# A minibinder against a bacterial heme-binding protein

The starting design was an 83-residue helical minibinder, and its target was a bacterial heme-binding protein, or possibly one domain of it. All structures and outcomes here come from predicting each complex and assessing its interface by computer; none was measured.

Target sequence: MSGVVRADRAIAAVAQAAAEQGFAVAITVVDTAGVLVAFRRMDGCMVGPVDVSQKKARTAALFGMDSTDFGQVAQPGGAIYSIEHTNGGLISFGGGVTLRDADTLVGAIGVAGATTDADETLARAGAQAY

Starting design: DFLIRAIIRAIKAFEGNEEVQKYLKEIEKIIKSGDPSDFSKLKELQRKLLKALAKVGKFSPKQQEYAKEFISLLVQYIQEREQ

The predicted pose of the binder on its target:
Amino acid sequence: MSGVVRADRAIAAVAQAAAEQGFAVAITVVDTAGVLVAFRRMDGCMVGPVDVSQKKARTAALFGMDSTDFGQVAQPGGAIYSIEHTNGGLISFGGGVTLRDADTLVGAIGVAGATTDADETLARAGAQAY
Amino acid sequence: DFLIRAIIRAIKAFEGNEEVQKYLKEIEKIIKSGDPSDFSKLKELQRKLLKALAKVGKFSPKQQEYAKEFISLLVQYIQEREQ
């Protein structure tokens, strides 16, 4: 199954789950280098989540870790506090999740437009469907 | 060049932390060797380094400065090698 077909499947799973919960989100899938593979903006999704979903996905891909885990080192008091202003902007909170074949990183998915917790849960659902 | 100077400073700044030191030295070895067969390990070592840093309770100003400098350079180095 090609990477774009897998990305479309993950996006469909997120969009369905978001719609069932009454959320309109932006959904971004990137490869391991953080390069865009697929994107969907649900009808009703605000403008801000478009950029945020892309940065969440890119952060997870670049560092090989979920953006919520990246926050443990990038928030106040962490070793790399303020790194968010580098690399075109990074996101240190939930909603970016790695895509893996077993332990091997193959990309990342980012979701934005609901709450931070809902974005994270939706992103994990996308990763499970990938 | 800048990456090598940054990791040397980070290694010195974290002399008291064996786990952080371990991952910094593994990364340094790969960067200095330039062997493409080892580059696939860099992103996972970066992840392990960041997890080790998350366990540290307090950082001196130098530790934070050198960690930020090194990590910002390392992520770009890895990204360039993935293209």

The binder rested on the target through helices 3 and 4. From helix 3, Lys43 hydrogen-bonded to the backbone of target Thr32 and Ala61, and Gln46 to that of Leu62. Binder Leu50 lay against target Phe63, Met65 and Val73, while binder Leu53 and the loop residue Phe59 met target Ala79.

On helix 4, Lys68, Ile71 and Val75 covered a nonpolar patch that included target Leu62, Ile80 and Ile83. Binder Gln64, Gln79 and Glu82 made hydrogen bonds to target Gly78, Ala33 and Thr32, respectively.

Each variant was built on the best design so far, called the reference, and compared with it. Mutations always refer to the binder.

## 1. Phe14Tyr and Asp38Ala

Phe14Tyr together with Asp38Ala was predicted to be helpful, and this variant became the reference. Neither original residue had a lasting contact with the target. Tyr14, in helix 1, just grazed target Ala79, while Ala38, in helix 3, stayed clear.

Hydrogen bonds appeared from binder Lys68 to target Ser82 and from binder Gln76 to target Asn87. The benefit may have been indirect, and it could not be assigned to either mutation.

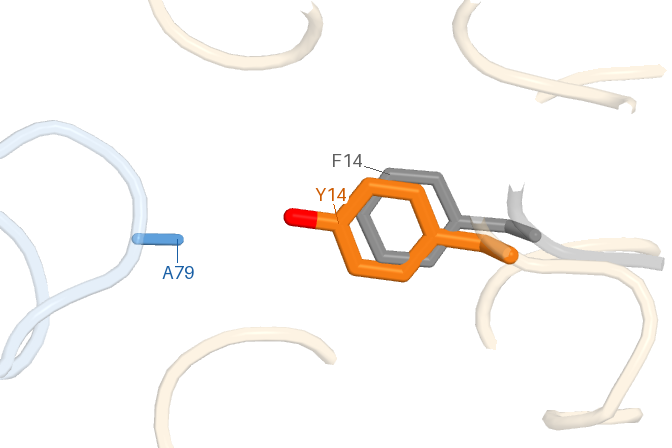
Phe14Tyr beside target Ala79, with the old side chain in gray, the new one in orange and the target's residues in blue. The close-ups each come from a single predicted structure, whose polar contacts are dashed; the discussion ignores those that don't recur across predictions.

## 2. Ile71Tyr and Glu82Leu

With Ile71Tyr and Glu82Leu, both in helix 4, computed binding went down, and the reference was kept. Ile71 had touched target Phe63, Ile80 and Ile83, but tyrosine reached only Ile80. Leu82 kept glutamate's contact with target Ala33 and lost the one with Thr32.

Hydrogen bonds also shifted, with binder Lys68 and Gln76 each losing one and Gln46 gaining one. A bulky ring at 71, the loss of a polar group at 82, or both could have been responsible.

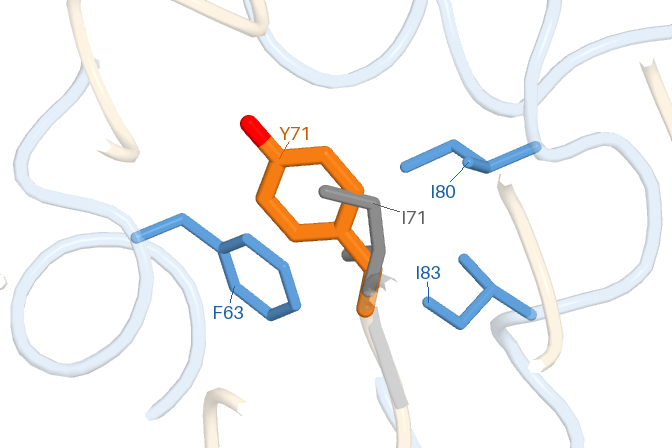
Ile71Tyr with target Phe63, Ile80 and Ile83.

## 3. Ala54Leu

Ala54Leu ranked higher and was carried forward. Alanine at this helix 3 position had scarcely reached target Gln72 and Val73, whereas leucine settled against both. The larger nonpolar side chain probably covered surface that alanine had left open.

In helix 4, Lys68 and Ser72 gained contact with target Ile83. The backbone of Ser72 also took over from Gln76 as the hydrogen-bond partner of target Asn87.

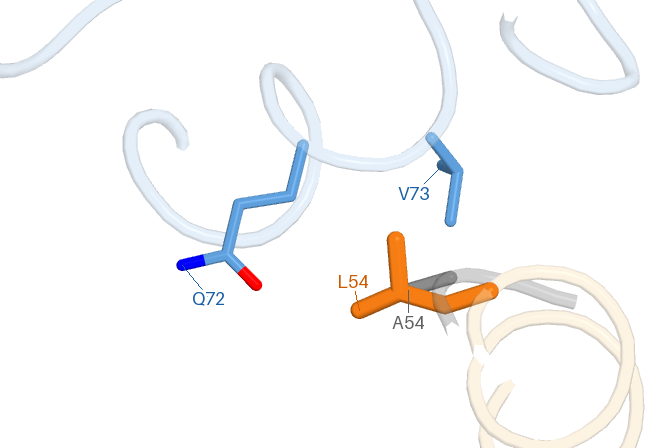
Ala54Leu with target Gln72 and Val73.

## 4. Gln79Ile

Gln79Ile was predicted to be very harmful and was discarded. The glutamine, in helix 4, had lain against target Leu62 and hydrogen-bonded to the backbone of Ala33. Isoleucine preserved the Leu62 contact, but its side chain cannot form hydrogen bonds.

Binder Ser72 also lost its links to target Ile83 and Asn87, suggesting that Gln79 helped hold this stretch of the helix in place.

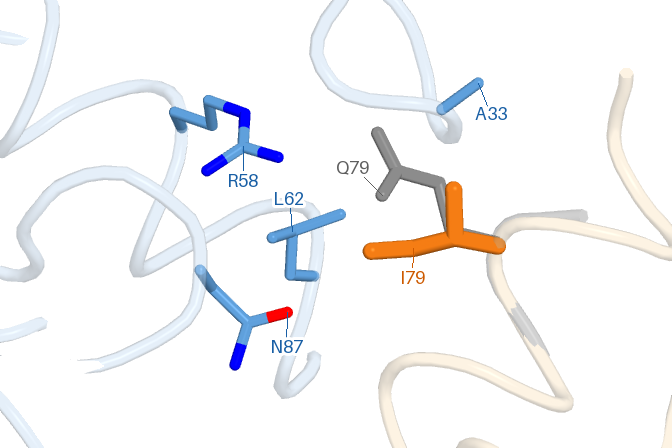
Gln79Ile with target Ala33, Arg58, Leu62 and Asn87.

## 5. Lys43Arg

Computed binding fell with Lys43Arg, so lysine stayed. Arginine retained the positive charge and the hydrogen bonds to the backbone of target Thr32 and Ala61. However, it gave up contact with Leu62 and Gly64 while leaning against Thr32, which binder Glu82 no longer rested against. Its broad, flat tip may have fitted this site less well than lysine's compact amine.

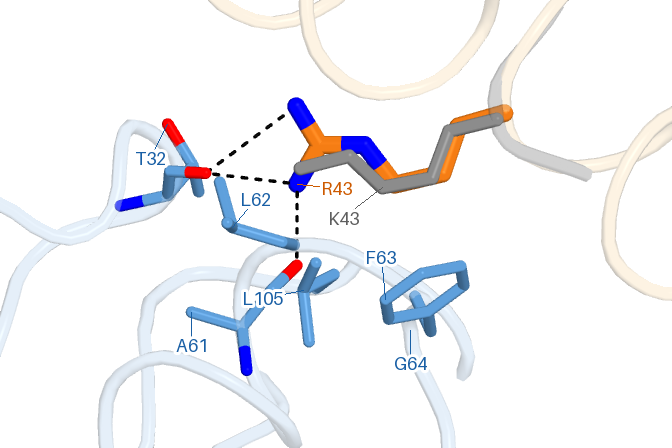
Lys43Arg with target Thr32, Ala61, Leu62, Gly64 and Leu105.

## 6. Leu54Met and Ser72Ala

The variant with Leu54Met and Ser72Ala ranked higher and replaced the reference. Met54 kept leucine's contacts with target Gln72 and Val73 and also reached Met65, as a longer, more flexible chain can. Ala72 matched serine, touching target Ile83 and Thr86 and bonding to Asn87 through its backbone.

Binder Lys68 lost a hydrogen bond to the backbone of target Tyr81. The added reach at 54 was a plausible source of the gain, although this variant alone could not separate the mutations.

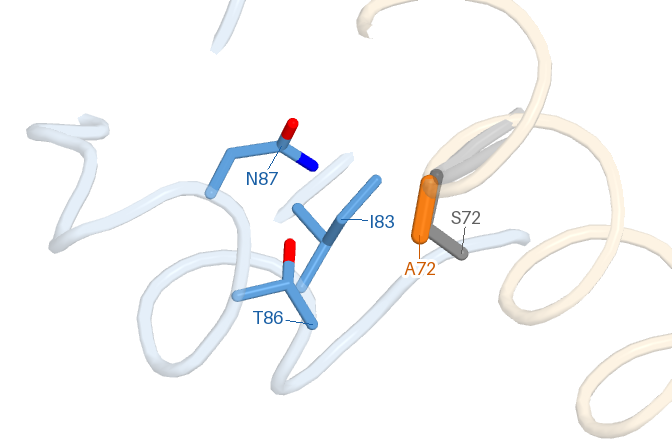
Ser72Ala with target Ile83, Thr86 and Asn87.

## 7. Ala67Met

Computed binding went up with Ala67Met, giving a new reference. Alanine in helix 4 had only brushed target Ala79 and Ile80. Methionine made firm contact with Ile80, and the rest of the interface was unchanged. Burying more of that hydrophobic target side chain was the likely benefit.

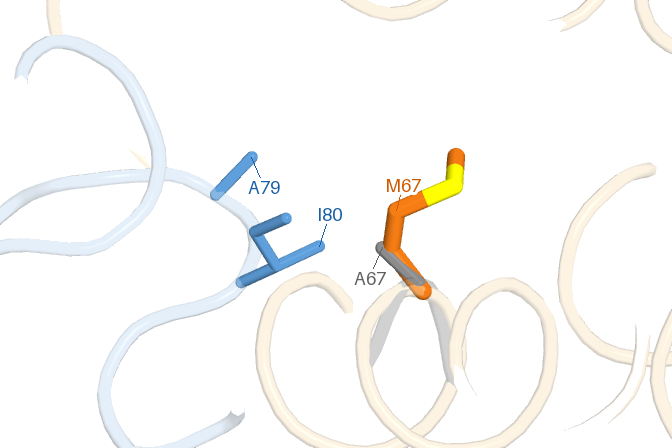
Ala67Met with target Ala79 and Ile80.

## 8. Ile71Val

Ile71Val was predicted to be harmless but no improvement, so the reference stood. Although one carbon smaller, valine still met target Phe63, Ile80 and Ile83, and binder Leu50 picked up a contact with target Phe70. Isoleucine's extra methyl group apparently contributed little.

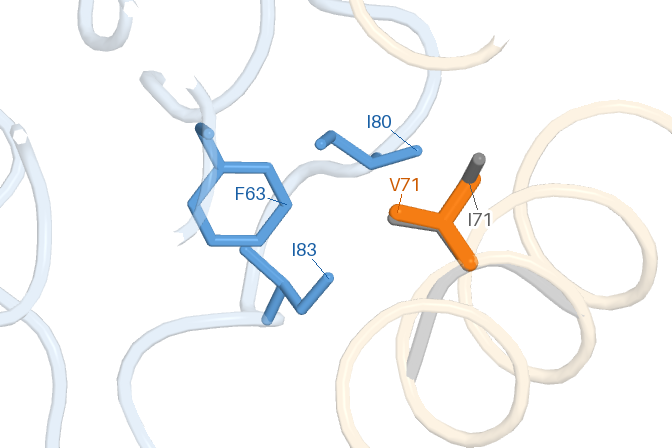
Ile71Val with target Phe63, Ile80 and Ile83.

## 9. Ala72Ser

Reverting with Ala72Ser left computed binding about level, and alanine was retained. Both residues touched target Ile83 and Thr86, and the hydrogen bond to Asn87 used the binder's backbone, so it needed no hydroxyl. This pointed to Leu54Met as the useful mutation in variant 6.

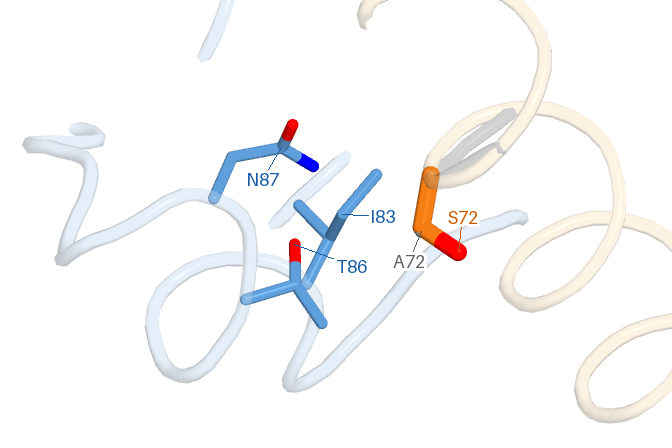
Ala72Ser with target Ile83, Thr86 and Asn87.

## 10. Ile71Asn

Ile71Asn ranked about the same as the reference and was not adopted. Asparagine kept contact with target Ile80 but lost Phe63 and Ile83, and binder Gln46 lost its hydrogen bond to the backbone of target Leu62.

A polar residue on a nonpolar patch would usually carry a cost. A new contact between binder Leu50 and target Ile80 may have compensated, but the contacts did not fully explain the tolerance.

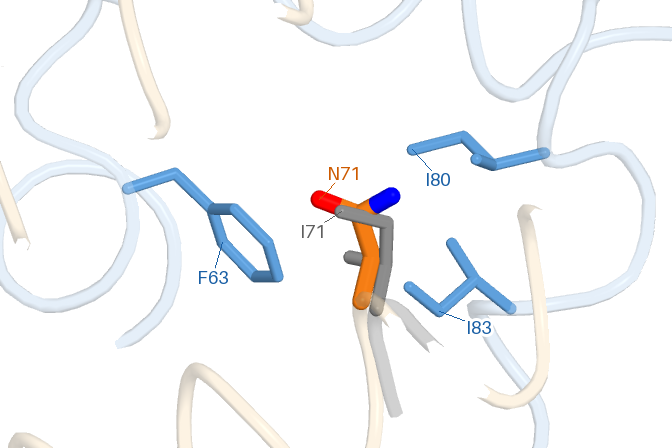
Ile71Asn with target Phe63, Ile80 and Ile83.

## 11. Met54Glu

Met54Glu lowered computed binding and was dropped. Glutamate still touched target Gln72 but lost the nonpolar partners Met65 and Val73. A carboxylate was probably ill suited to covering them, especially with the acidic target Asp69 nearby.

Binder Gln46 again lost its bond to target Leu62. Binder Arg47 was no longer close to the like-charged target Arg100, but any relief was insufficient.

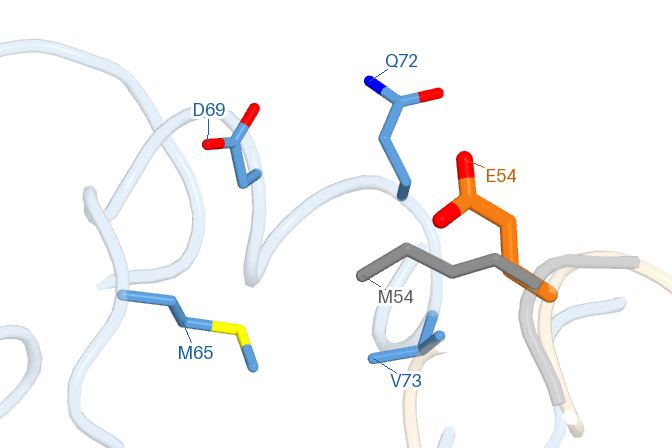
Met54Glu with target Met65, Asp69, Gln72 and Val73.

## 12. Tyr14Arg and Glu82Ala

Tyr14Arg combined with Glu82Ala ranked far lower and was set aside. The binder could not be placed reliably, so its new contacts were unknown.

In the reference, Tyr14 had skimmed target Ala79, and Glu82 had hydrogen-bonded to target Thr32 while touching Ala33. Alanine could not make that side-chain bond, and a charge at 14 might have disturbed the binder's own fold. Neither explanation was isolated.

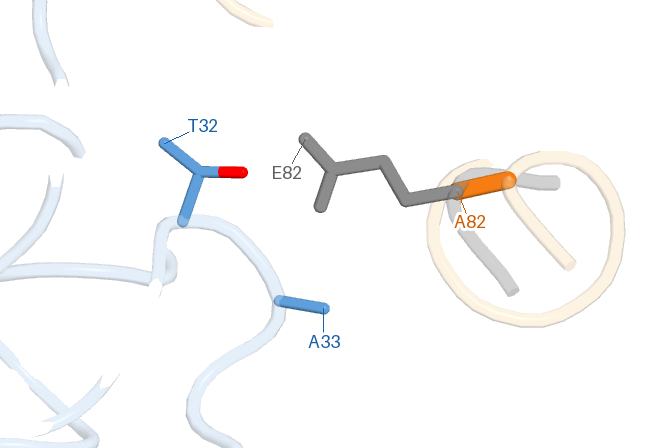
Glu82Ala near target Thr32 and Ala33, with the variant laid onto the earlier design's pose.

## 13. Lys43Tyr

Lys43Tyr was predicted to be harmful, leaving the reference in place. Tyrosine kept the hydrogen bond to the backbone of target Ala61 but exchanged the one to Thr32 for one to Gly64. It lay against Gly64 and Leu105 instead of Leu62, and binder Arg47 shifted from target Met65 to Gly64.

Like arginine, tyrosine lost the Leu62 contact, which suggested that lysine's slender shape mattered here.

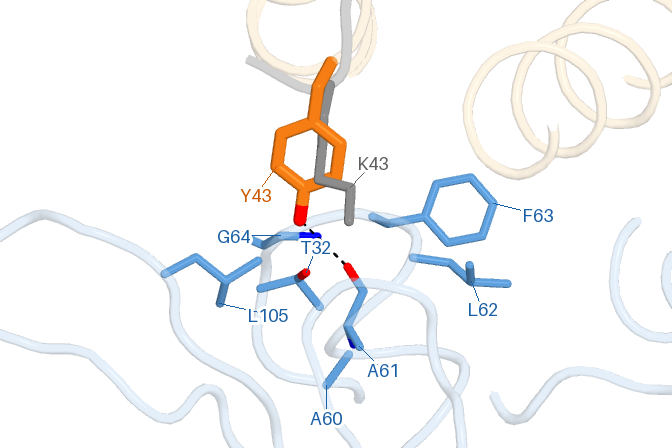
Lys43Tyr with target Thr32, Ala61, Leu62, Gly64 and Leu105.

## 14. Tyr14Leu and Met67Arg

Under Tyr14Leu and Met67Arg, computed binding dropped sharply, and neither mutation was kept. The predicted arrangement was too uncertain for contacts to be read.

Arginine put a charge where methionine had covered target Ile80, and leucine removed the aromatic ring that had been close to target Ala79. Either could have unsettled the binder beside this target loop.

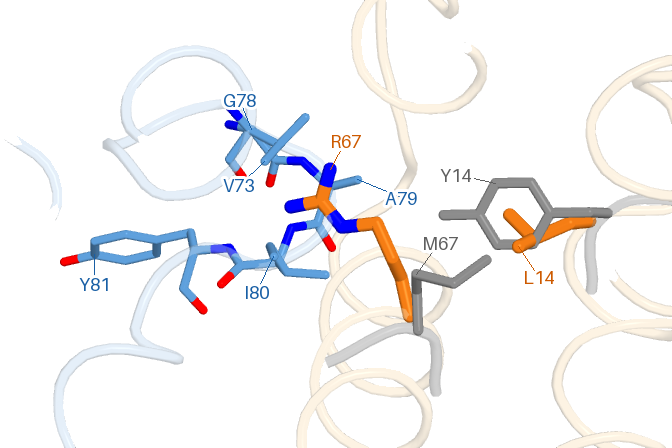
Met67Arg and Tyr14Leu near target Gly78, Ala79, Ile80 and Tyr81, with the variant laid onto the earlier design's pose.

## 15. Tyr14Phe and Gln64Arg

The pairing of Tyr14Phe with Gln64Arg ranked lower and was not taken further. Phe14 lost tyrosine's faint contact with target Ala79. Arg64, in helix 4, still touched Ala79 but lacked glutamine's hydrogen bond to the backbone of target Gly78.

Binder Lys68 no longer rested against target Ser82, nor binder Ala72 against target Ile83. The missing hydrogen bond was a plausible cause, though the change at 14 may have contributed.

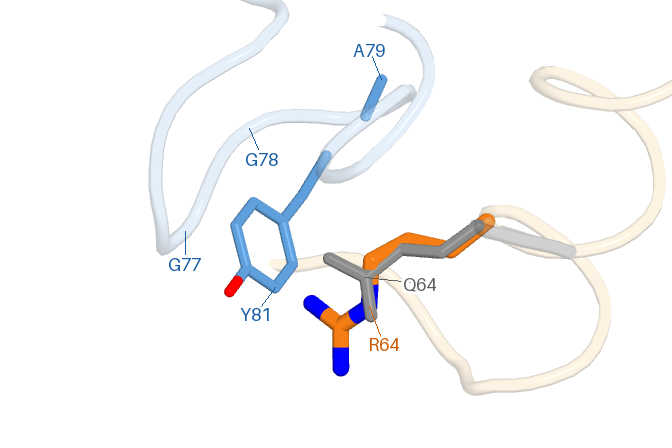
Gln64Arg with target Gly77, Gly78, Ala79 and Tyr81.

## 16. Lys68Met and Gln79His

Lys68Met with Gln79His was predicted to be strongly harmful, and the reference remained. Met68 still touched target Ile80 and Ser82 but lost Ile83 and the hydrogen bond to Ser82. Gln79 had bonded to target Arg58 and the Ala33 backbone, whereas histidine only grazed Ala33 and Leu62.

Binder Ala72 lost all its target contacts, and new ones at Met54 and Gln64 did not make up the difference. The loosening resembled that seen with Gln79Ile, but both mutations could have played a part.

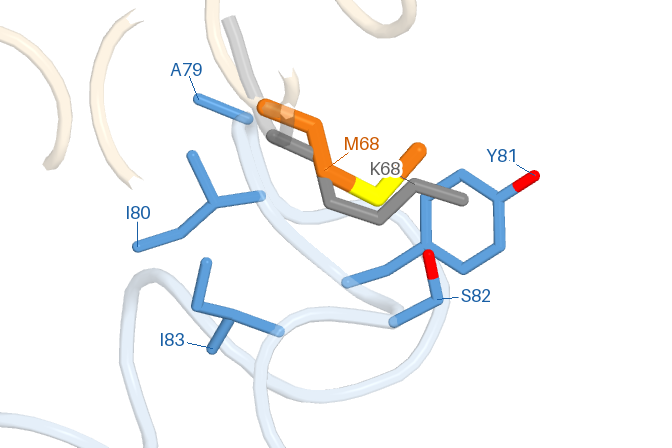
Lys68Met with target Ile80, Tyr81, Ser82 and Ile83.

## 17. Leu53Met

Computed binding declined with Leu53Met, which was not retained. Both side chains at this helix 3 position lay against target Ala79, so methionine's length brought no new partner. Binder Gln46 lost its bond to target Leu62, and binder Ala72 its contact with target Ile83. The local contacts gave no clear reason for the decline.

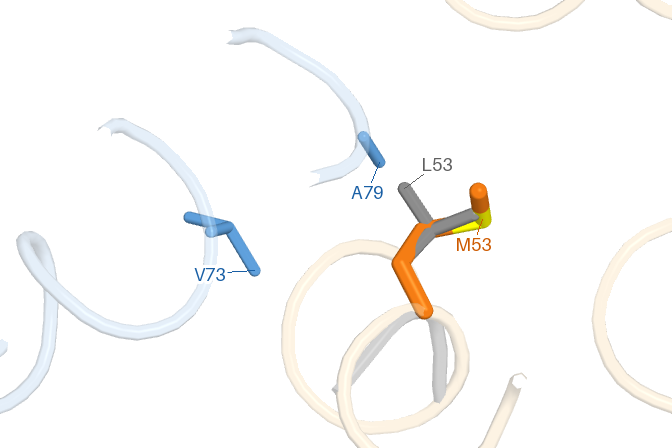
Leu53Met with target Val73 and Ala79.

## The final design

The best design overall was variant 7, which carried Phe14Tyr, Asp38Ala, Ala54Met, Ala67Met and Ser72Ala relative to the start. It ranked far higher than the starting design, and its interface was predicted with confidence.

Final design: DFLIRAIIRAIKAYEGNEEVQKYLKEIEKIIKSGDPSAFSKLKELQRKLLKALMKVGKFSPKQQEYMKEFIALLVQYIQEREQ

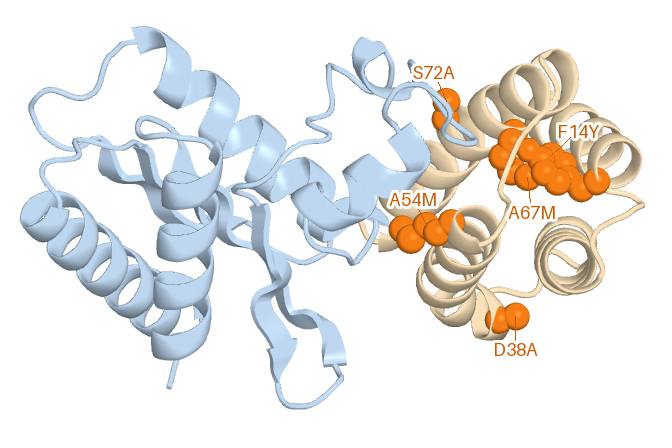
The whole final complex, with the target in pale blue, the binder in pale orange and the side chains that differ from the start as orange spheres.

## What this target wants from a binder

The predictions favored long, nonpolar side chains where alanine had fallen short: binder Met54 over target Met65, Gln72 and Val73, and binder Met67 against target Ile80. Binder Leu50, Phe59 and Val75 supplied further hydrophobic contact, and Gln46 a hydrogen bond, but none of these was varied. Leucine was preferred to methionine at 53.

Among the binder's polar residues, the clearest preferences were for Lys43, bonded to the backbone of target Thr32 and Ala61, and Gln79, bonded to target Ala33 and Arg58. Keeping Gln64, Lys68 and Glu82 for their hydrogen bonds also looked prudent, as did keeping Tyr14, although these were only tested in paired mutations. Position 71 accepted isoleucine, valine or asparagine, and position 72 alanine or serine.

The predictions argued against broad side chains at 43, an acidic one at 54 and, most strongly, replacing the hydrogen-bonding glutamine at 79. Tyrosine at 71 and arginine at 67 were also suspect, though neither was tested alone.